A binder for this site on a VOC domain-containing protein from Microbacteriaceae has to cover exposed β-strands, where valines, an isoleucine and a phenylalanine lie among small polar residues, and an adjoining loop that mixes hydrophobic side chains with aspartates. The chemical problem is to bury the nonpolar surface without leaving polar groups deprived of both water and a partner.

Target sequence: MAEISALTVFAGLPVRRLAKAVEWYGEVLGREPDAHPAPTIADYYLTPDRVPEHGTLQLREDAGRAGGGMVTINVEDIALFAQSLERVHVAFDTQEFRIDAVDVSSVTVGTFEDPDGNAVTVVQPHLRTRR

Starting binder: RKLSRKEKYALLKEFIELLAEFIKKVEKRNSDIDEEERARLVNLFLGLLNAGVQAVFGIDDEKVIRQFIEGFRELVEAYD

Predicted structure:
């Protein structure tokens, strides 16, 4: 039986009105979409190298599914993300969980909903400085 | 009923404590690992962490979340 392999996968969030969602995520992410593959789709290439295969958030205009999306984004700086959410007046409760195992000292987790009700969870693992 | 954010963080805390315990057990069994093996262990930790976050925040039914956590607990307890 042949194994299926893929070159990449995109994380899709359904939104009611794309233009409004692009404005909102523009404030949160601090920039415009990297691509518009179709009039109803906007892509953000989230990694610093802007390579789509390394992490793409795709907003899709789909009124029937709007608000039903879930995504987890691992980040290097959750405090910066929290700062951005203040610009859109979204409460962003974060919690830090002590780990002290392997090279990980702790992890900080926070979640928010976008205006359509999609769930976005942000995670920052904090690496331990080697002794 | 829908779980509050505070309740979800409490469930995540339970899972993360188990995850830390599990990784410490794996680390103890592999005390002489090189840098490459250690990086794989960190990646294992991160993969399990993301699975737990997705389970806790992606599932509305507390009973189902607790079944996930208890299943992982049994795995951690059996790991020796």
């Amino acid at each position: 039986m042949a194994e299926i392999s893929a070159l990449t996968v995109f994380a899709g969030l359904p939104v009611r009105r794309l233009a409004k969602a692009v404005e909102w995520y523009g404030e949160v992410l601090g920039r415009e979409p990297d691509a518009h593959p179709a009039p109803t789709i906007a892509d953000y290439y989230l990694t610093p190298d802007r390579v789509p295969e390394h992490g793409t958030l795709q907003l899709r205009e789909d009124a029937g599914r709007a608000g039903g999306g879930m995504v987890t984004i691992n980040v290097e700086d959750i405090a910066l993300f929290a700062q951005s959410l203040e610009r859109v007046h979204v409460a962003f409760d974060t919690q830090e969980f002590r780990i002290d195992a392997v090279d990980v000292s702790s992890v900080t987790v926070g979640t928010f909903e976008d205006p359509d009700g999609n769930a976005v969870t942000v995670v920052q693992p904090h690496l331990r400085t080697r002794r | 009923r829908k779980l509050s954010r505070k309740e979800k963080y409490a469930l995540l805390k339970e899972f993360i404590e188990l995850l830390a315990e599990f990784i410490k057990k794996v680390e103890k069994r592999n005390s002489d690992i090189d840098e490459e093996e250690r990086a794989r262990l960190v990646n294992l930790f991160l993969g399990l962490l993301n699975a737990g976050v997705q389970a806790v925040f992606g599932i509305d039914d507390e009973k189902v979340i607790r079944q996930f956590i208890e299943g992982f607990r049994e795995l951690v307890e059996a790991y020796d």

The binder is an 80-residue helical miniprotein that meets the target with helices 1 and 2. Every structure and outcome here is computed, with a model's assessment of the interface standing in for any measurement. Each mutant of the binder is built on and compared with the reference, the best design so far, which at first is the starting sequence.

## Mutant 1: Y9F and I33L

Y9F with I33L ranks higher and becomes the reference. On helix 1, Y9 hydrogen-bonds to the backbone of target D93 and V109; F9 gives up those bonds but still rests against target Q95, F97 and V109. The hydroxyl therefore seems dispensable. Binder loop position 33 makes no lasting contact either way, though neither mutation can be credited alone.

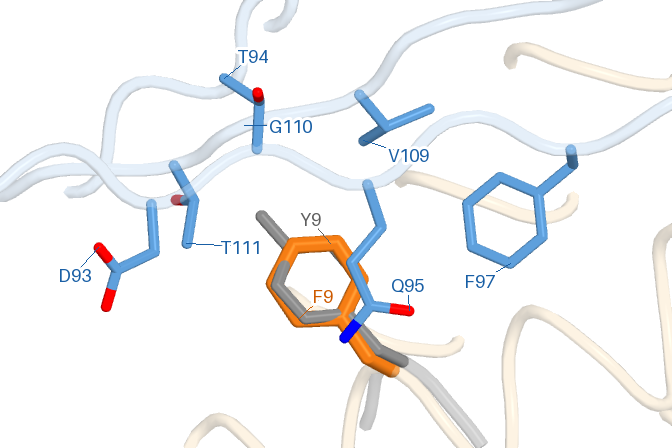
Y9F near D93, Q95, F97 and V109, with the old side chain gray, the new one orange and target residues blue. Only one of the repeated predictions is pictured each time, with dashes for its possible hydrogen bonds; the text goes by what most predictions agree on, which may be fewer bonds.

## Mutant 2: A20L and F45H

With A20L and F45H, the design is far less likely to bind, by the model. In the reference, A20 on helix 1 and F45 on helix 2 both touch target I99, and F45 also covers target V104 and V107. The mutant cannot be placed reliably, so its contacts are unknown. Leucine may crowd the site, or polar histidine may suit this greasy patch poorly.

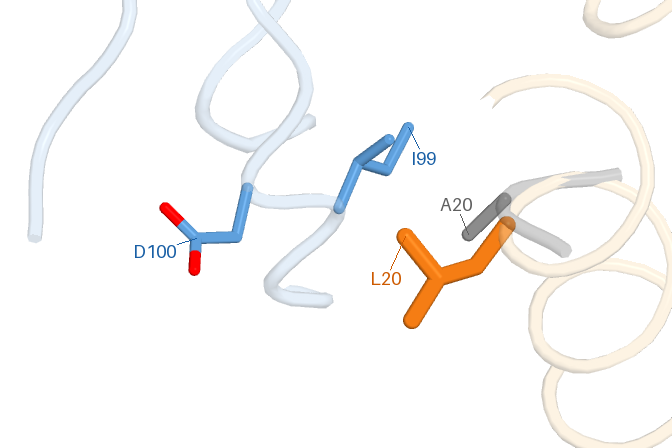
A20L beside target I99 and D100.

## Mutant 3: R38E and V42T

Together, R38E and V42T on helix 2 are expected to reduce affinity. R38 forms a salt bridge with target D103 and a hydrogen bond to the backbone of target V102, whereas E38 brings a like charge near that aspartate. V42 sits against both residues, but T42 only grazes them. Repulsion and looser packing could each contribute.

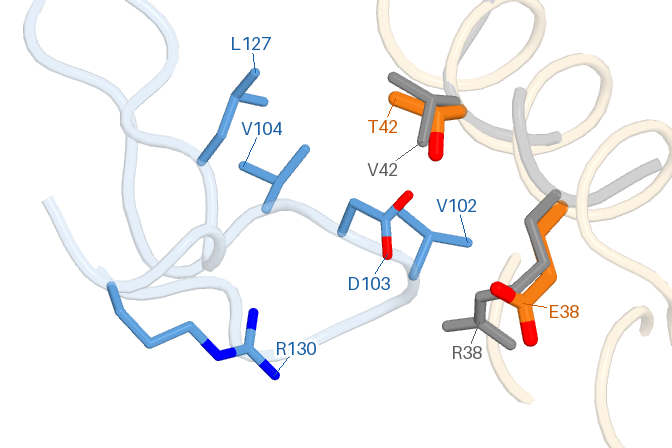
R38E and V42T near target V102, D103 and V104.

## Mutant 4: K24R

K24R ranks about level with the reference and is not kept. This helix 1 residue trades contact with target A101 for a hydrogen bond to the backbone of target I99, apparently an even exchange.

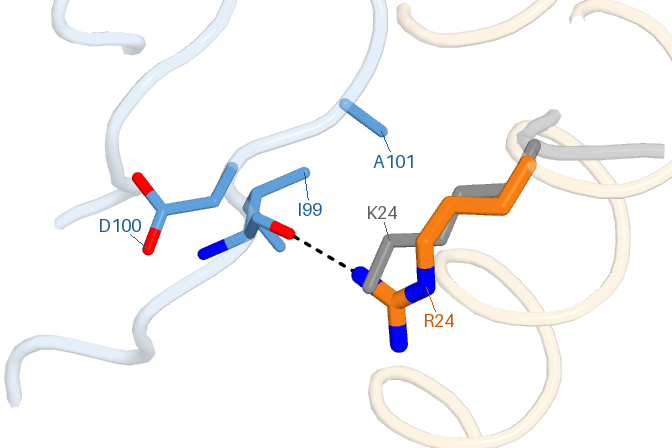
K24R beside target I99, D100 and A101.

## Mutant 5: F9L and R38Y

F9L plus R38Y ranks far lower. L9 keeps target Q95 and F97 but no longer reaches V109. Y38 hydrogen-bonds to target D103, yet a neutral phenol cannot supply the salt bridge. Elsewhere, binder F45 loses target V107, and binder N50 loses its hydrogen bond to target N74. The disturbance seems to spread along the interface, with either mutation a possible source.

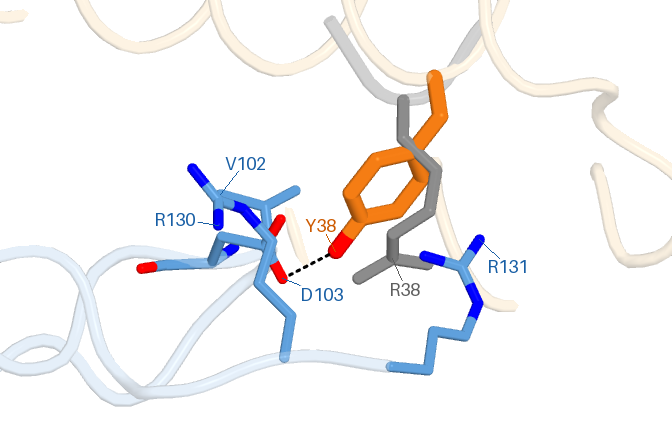
R38Y near target V102, D103 and R130.

## Mutant 6: R5K

Predicted affinity is essentially unchanged by R5K, so R5 stays. Near the start of helix 1, both side chains lie against target T111. Lysine adds a hydrogen bond to that residue's backbone, which may be worth little where water can compete for it.

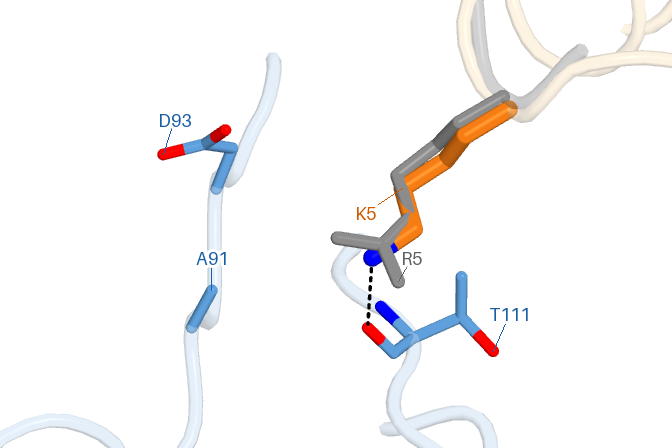
R5K near target D93 and T111.

## Mutant 7: E35Q and F57Y

The mutant carrying E35Q and F57Y, both on helix 2, ranks lower. Position 35 has no persistent target contact, and either ring at 57 meets target T111. However, binder L12 loses target V109, and the bond from binder N50 to target N74 disappears. Accommodating the hydroxyl might shift the helices, although an effect of E35Q cannot be excluded.

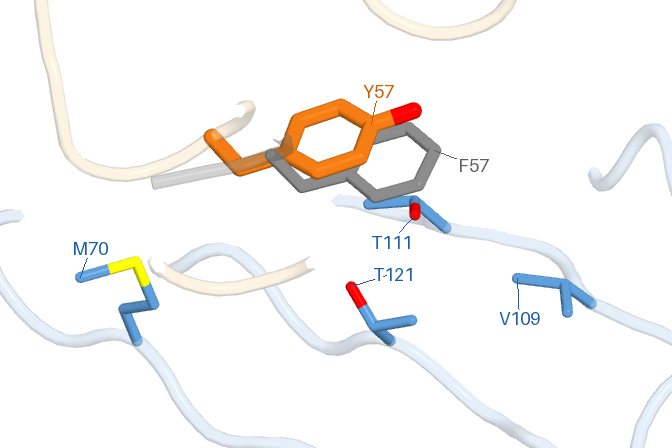
F57Y among target M70, V109, T111 and T121.

## Mutant 8: L46Q and V53I

L46Q and V53I leave the ranking about the same and are set aside. On helix 2, Q46 lets go of target P125, while I53 keeps target T121 but loses V123. Binder F45 moves from target V104 and V107 to V102, and helix 1 adjusts its contacts with the target loop. Gains and losses may roughly cancel.

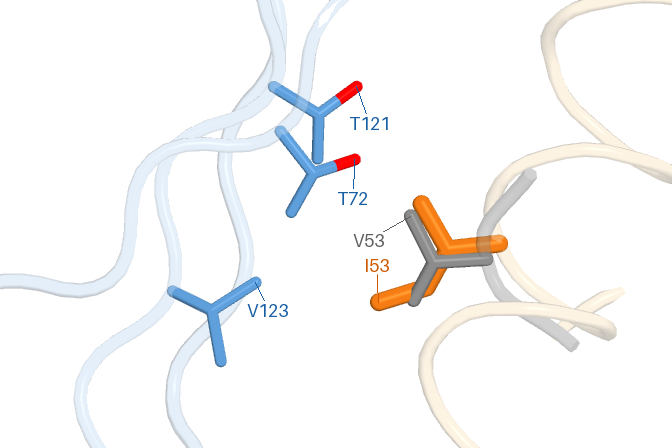
V53I near target T72, T121 and V123.

## Mutant 9: F45L

F45L is expected to enhance affinity, and this mutant becomes the reference. Leucine retains target I99 and V104 while giving up V107. The gain belongs to this single mutation, though no added contact explains it. Perhaps a smaller, flexible hydrophobe fits between these branched side chains more comfortably than a rigid ring.

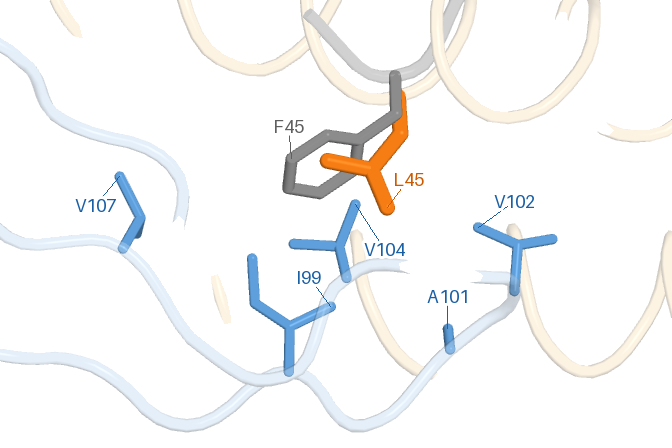
F45L among target I99, V104 and V107.

## Mutant 10: A20G and E27Q

With A20G and E27Q on helix 1, binding is about as likely as before, by the model, and the reference stands. Without a methyl group, G20 only brushes target I99. Q27 touches target V102 and hydrogen-bonds to its backbone as E27 does, suggesting that this contact needs no charge.

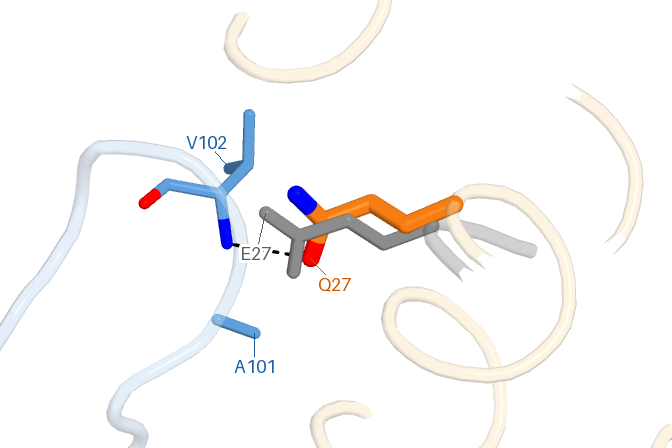
E27Q beside target A101 and V102.

## Mutant 11: K24R

K24R, now in the L45 background, again makes no appreciable difference to the ranking. Arginine keeps target A101 and adds hydrogen bonds to the backbone of target I99 and D100. The cost of ordering a long side chain may offset them.

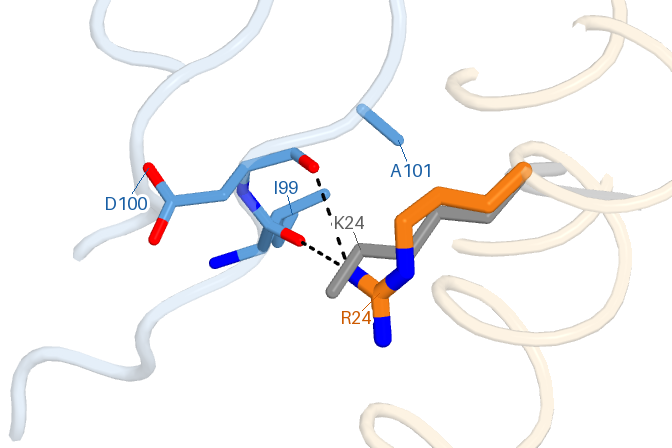
K24R with target I99, D100 and A101.

## Mutant 12: Q67N

Q67N ranks alongside the reference and is not adopted. Neither amide at this helix 3 position makes sustained contact with the target, consistent with the lack of effect.

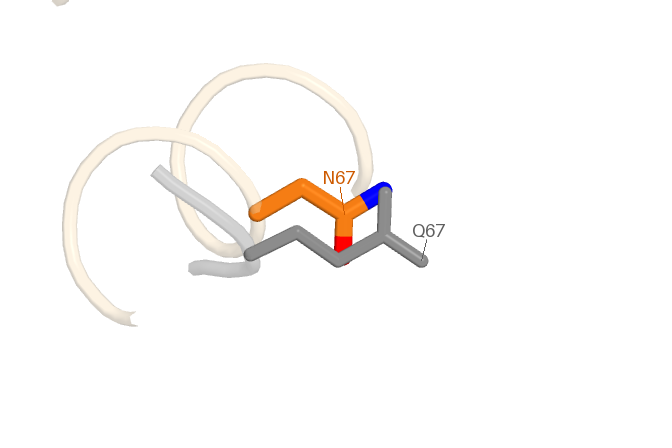
Q67N, with no target residue close enough to be drawn.

## Mutant 13: L12F and G58R

L12F and G58R make the design less likely to bind, by the model. On helix 1, F12 meets target F97 and V109 just as leucine does. On helix 2, glycine's faint contact with target M70 gives way to an arginine lying against target M70 and A119, while binder F57 loses target T111. Added bulk at either position may displace existing packing.

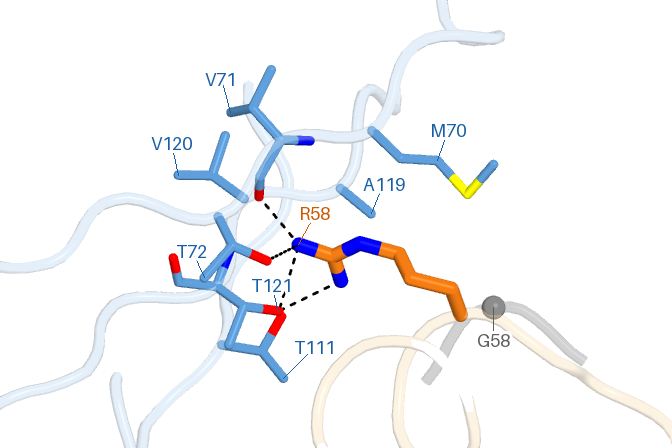
G58R near target M70, T111 and A119.

## Mutant 14: K24R and L46Q

Pairing K24R with L46Q leaves expected affinity about where it is, and neither is retained. R24 again bonds to the backbone of target I99 and D100, while Q46 keeps only a trace of leucine's contact with target P125. Since K24R alone is neutral, that proline contact appears to matter little.

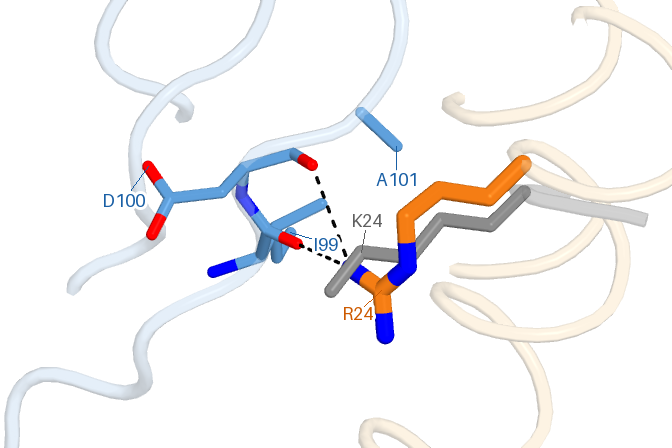
K24R next to target I99, D100 and A101.

## Mutant 15: L12A and L45F

L12A with L45F ranks lower. A12 is too short to reach target F97 and V109. F45 adds target V102 and V107 to its neighbours, but binder I23 loses target A101, and binder R38 nears the like charge of target R128. L45F undoes the favorable mutation of mutant 9, so the separate cost of L12A is uncertain.

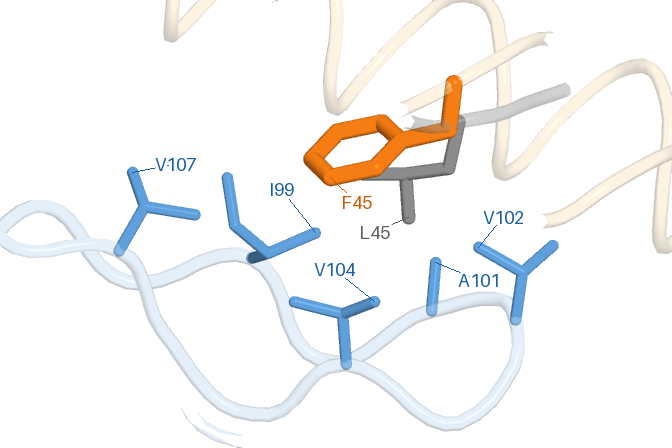
L45F among target I99, V102, V104 and V107.

## Mutant 16: K13S

K13S has little effect on predicted affinity and is not carried forward. Serine on helix 1 still touches target F97, so lysine's length and charge seem unnecessary there.

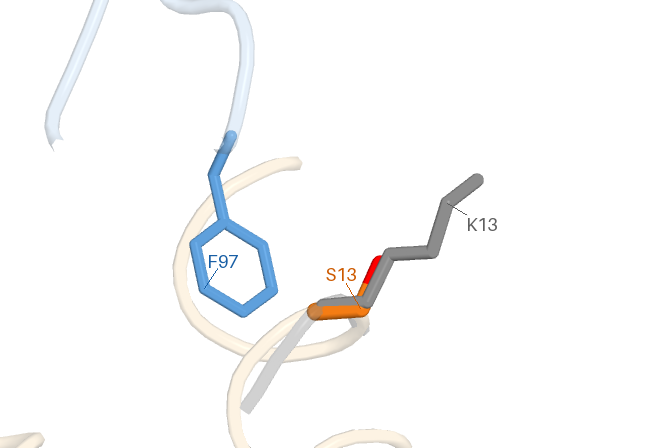
K13S beside target F97.

## Mutant 17: R5L and I16V

R5L and I16V, both on helix 1, make the design more likely to bind, by the model, and it becomes the reference. L5 only skims target D93 and T111, loosening arginine's contact with the threonine. V16 keeps target F97 and gains I99, while binder F9 picks up target T94. The smaller side chains may let the helix settle differently on the strand, but their contributions cannot be separated.

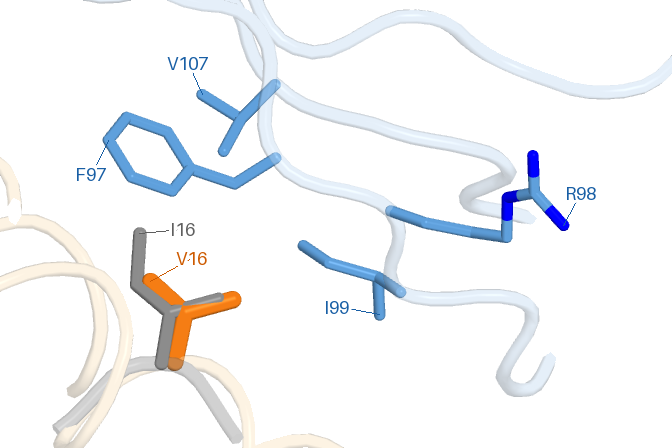
I16V near target F97 and I99.

## Mutant 18: K24R and D80N

The ranking holds steady with K24R and D80N, so the reference stays. R24 keeps target A101 and again adds backbone hydrogen bonds to target I99 and D100, without evident benefit. Position 80, at the binder's C-terminus, has no stable target contact in either form.

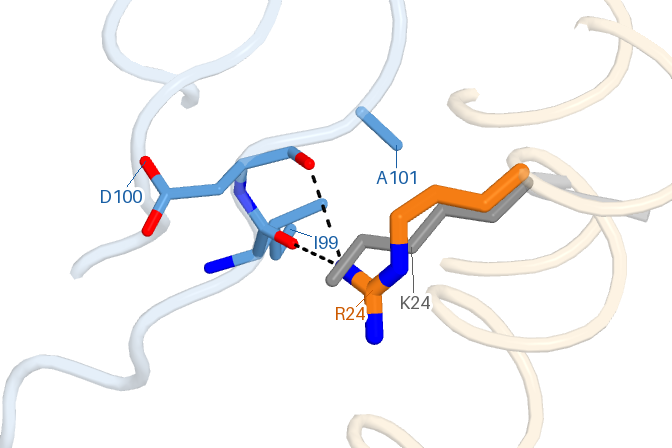
K24R alongside target I99, D100 and A101.

## Mutant 19: L5V and K13G

L5V with K13G ranks about the same and is not kept. V5 makes fuller contact with target T111 than leucine does, while G13 nearly loses target F97. Either both helix 1 contacts are minor or the changes offset each other.

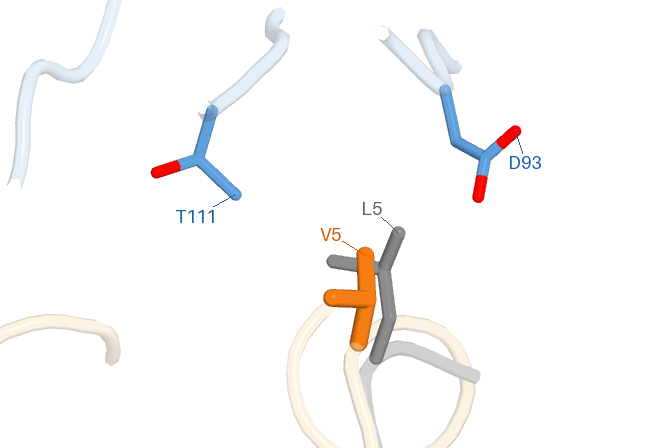
L5V near target D93 and T111.

## The final design

The best design is mutant 17, which carries R5L, Y9F, I16V, I33L and F45L. It ranks far higher than the start, and its interface is predicted with confidence.

Final sequence: RKLSLKEKFALLKEFVELLAEFIKKVEKRNSDLDEEERARLVNLLLGLLNAGVQAVFGIDDEKVIRQFIEGFRELVEAYD

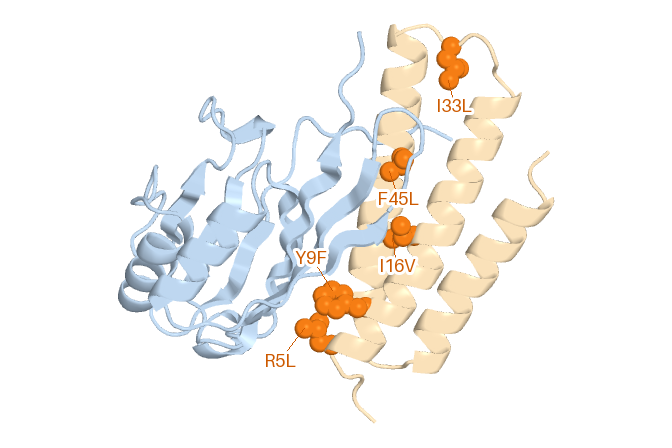
The final complex, with the target pale blue, the binder pale orange and side chains that differ from the start as orange spheres.

## What this target wants

The predictions favor a hydrophobic face of well-fitted side chains spread over two helices. On helix 1, F9, L12 and V16 surround target F97, with a small A20 against target I99. On helix 2, L45 meets target I99 and V104, and its advantage over phenylalanine is the only gain traced to a single mutation. Binder L49, V53 and F57 extend the cover across the strands, while I23, L41 and V42 enclose target V102.

Among polar contacts, the favored design keeps a positive R38 opposite target D103, a hydrogen-bonding side chain at 27 for the backbone of target V102, and N50 facing target N74. Binder positions 5, 13, 24 and 46 look tolerant, and extra backbone hydrogen bonds from 5 or 24 bring no predicted gain.

The warnings come from paired mutations and are therefore less certain. The predictions disfavor designs that remove or reverse the charge at 38, put polar residues at 42 or 45, shrink 9 or 12, add a hydroxyl at 57, or add bulk at 12, 20 or 58.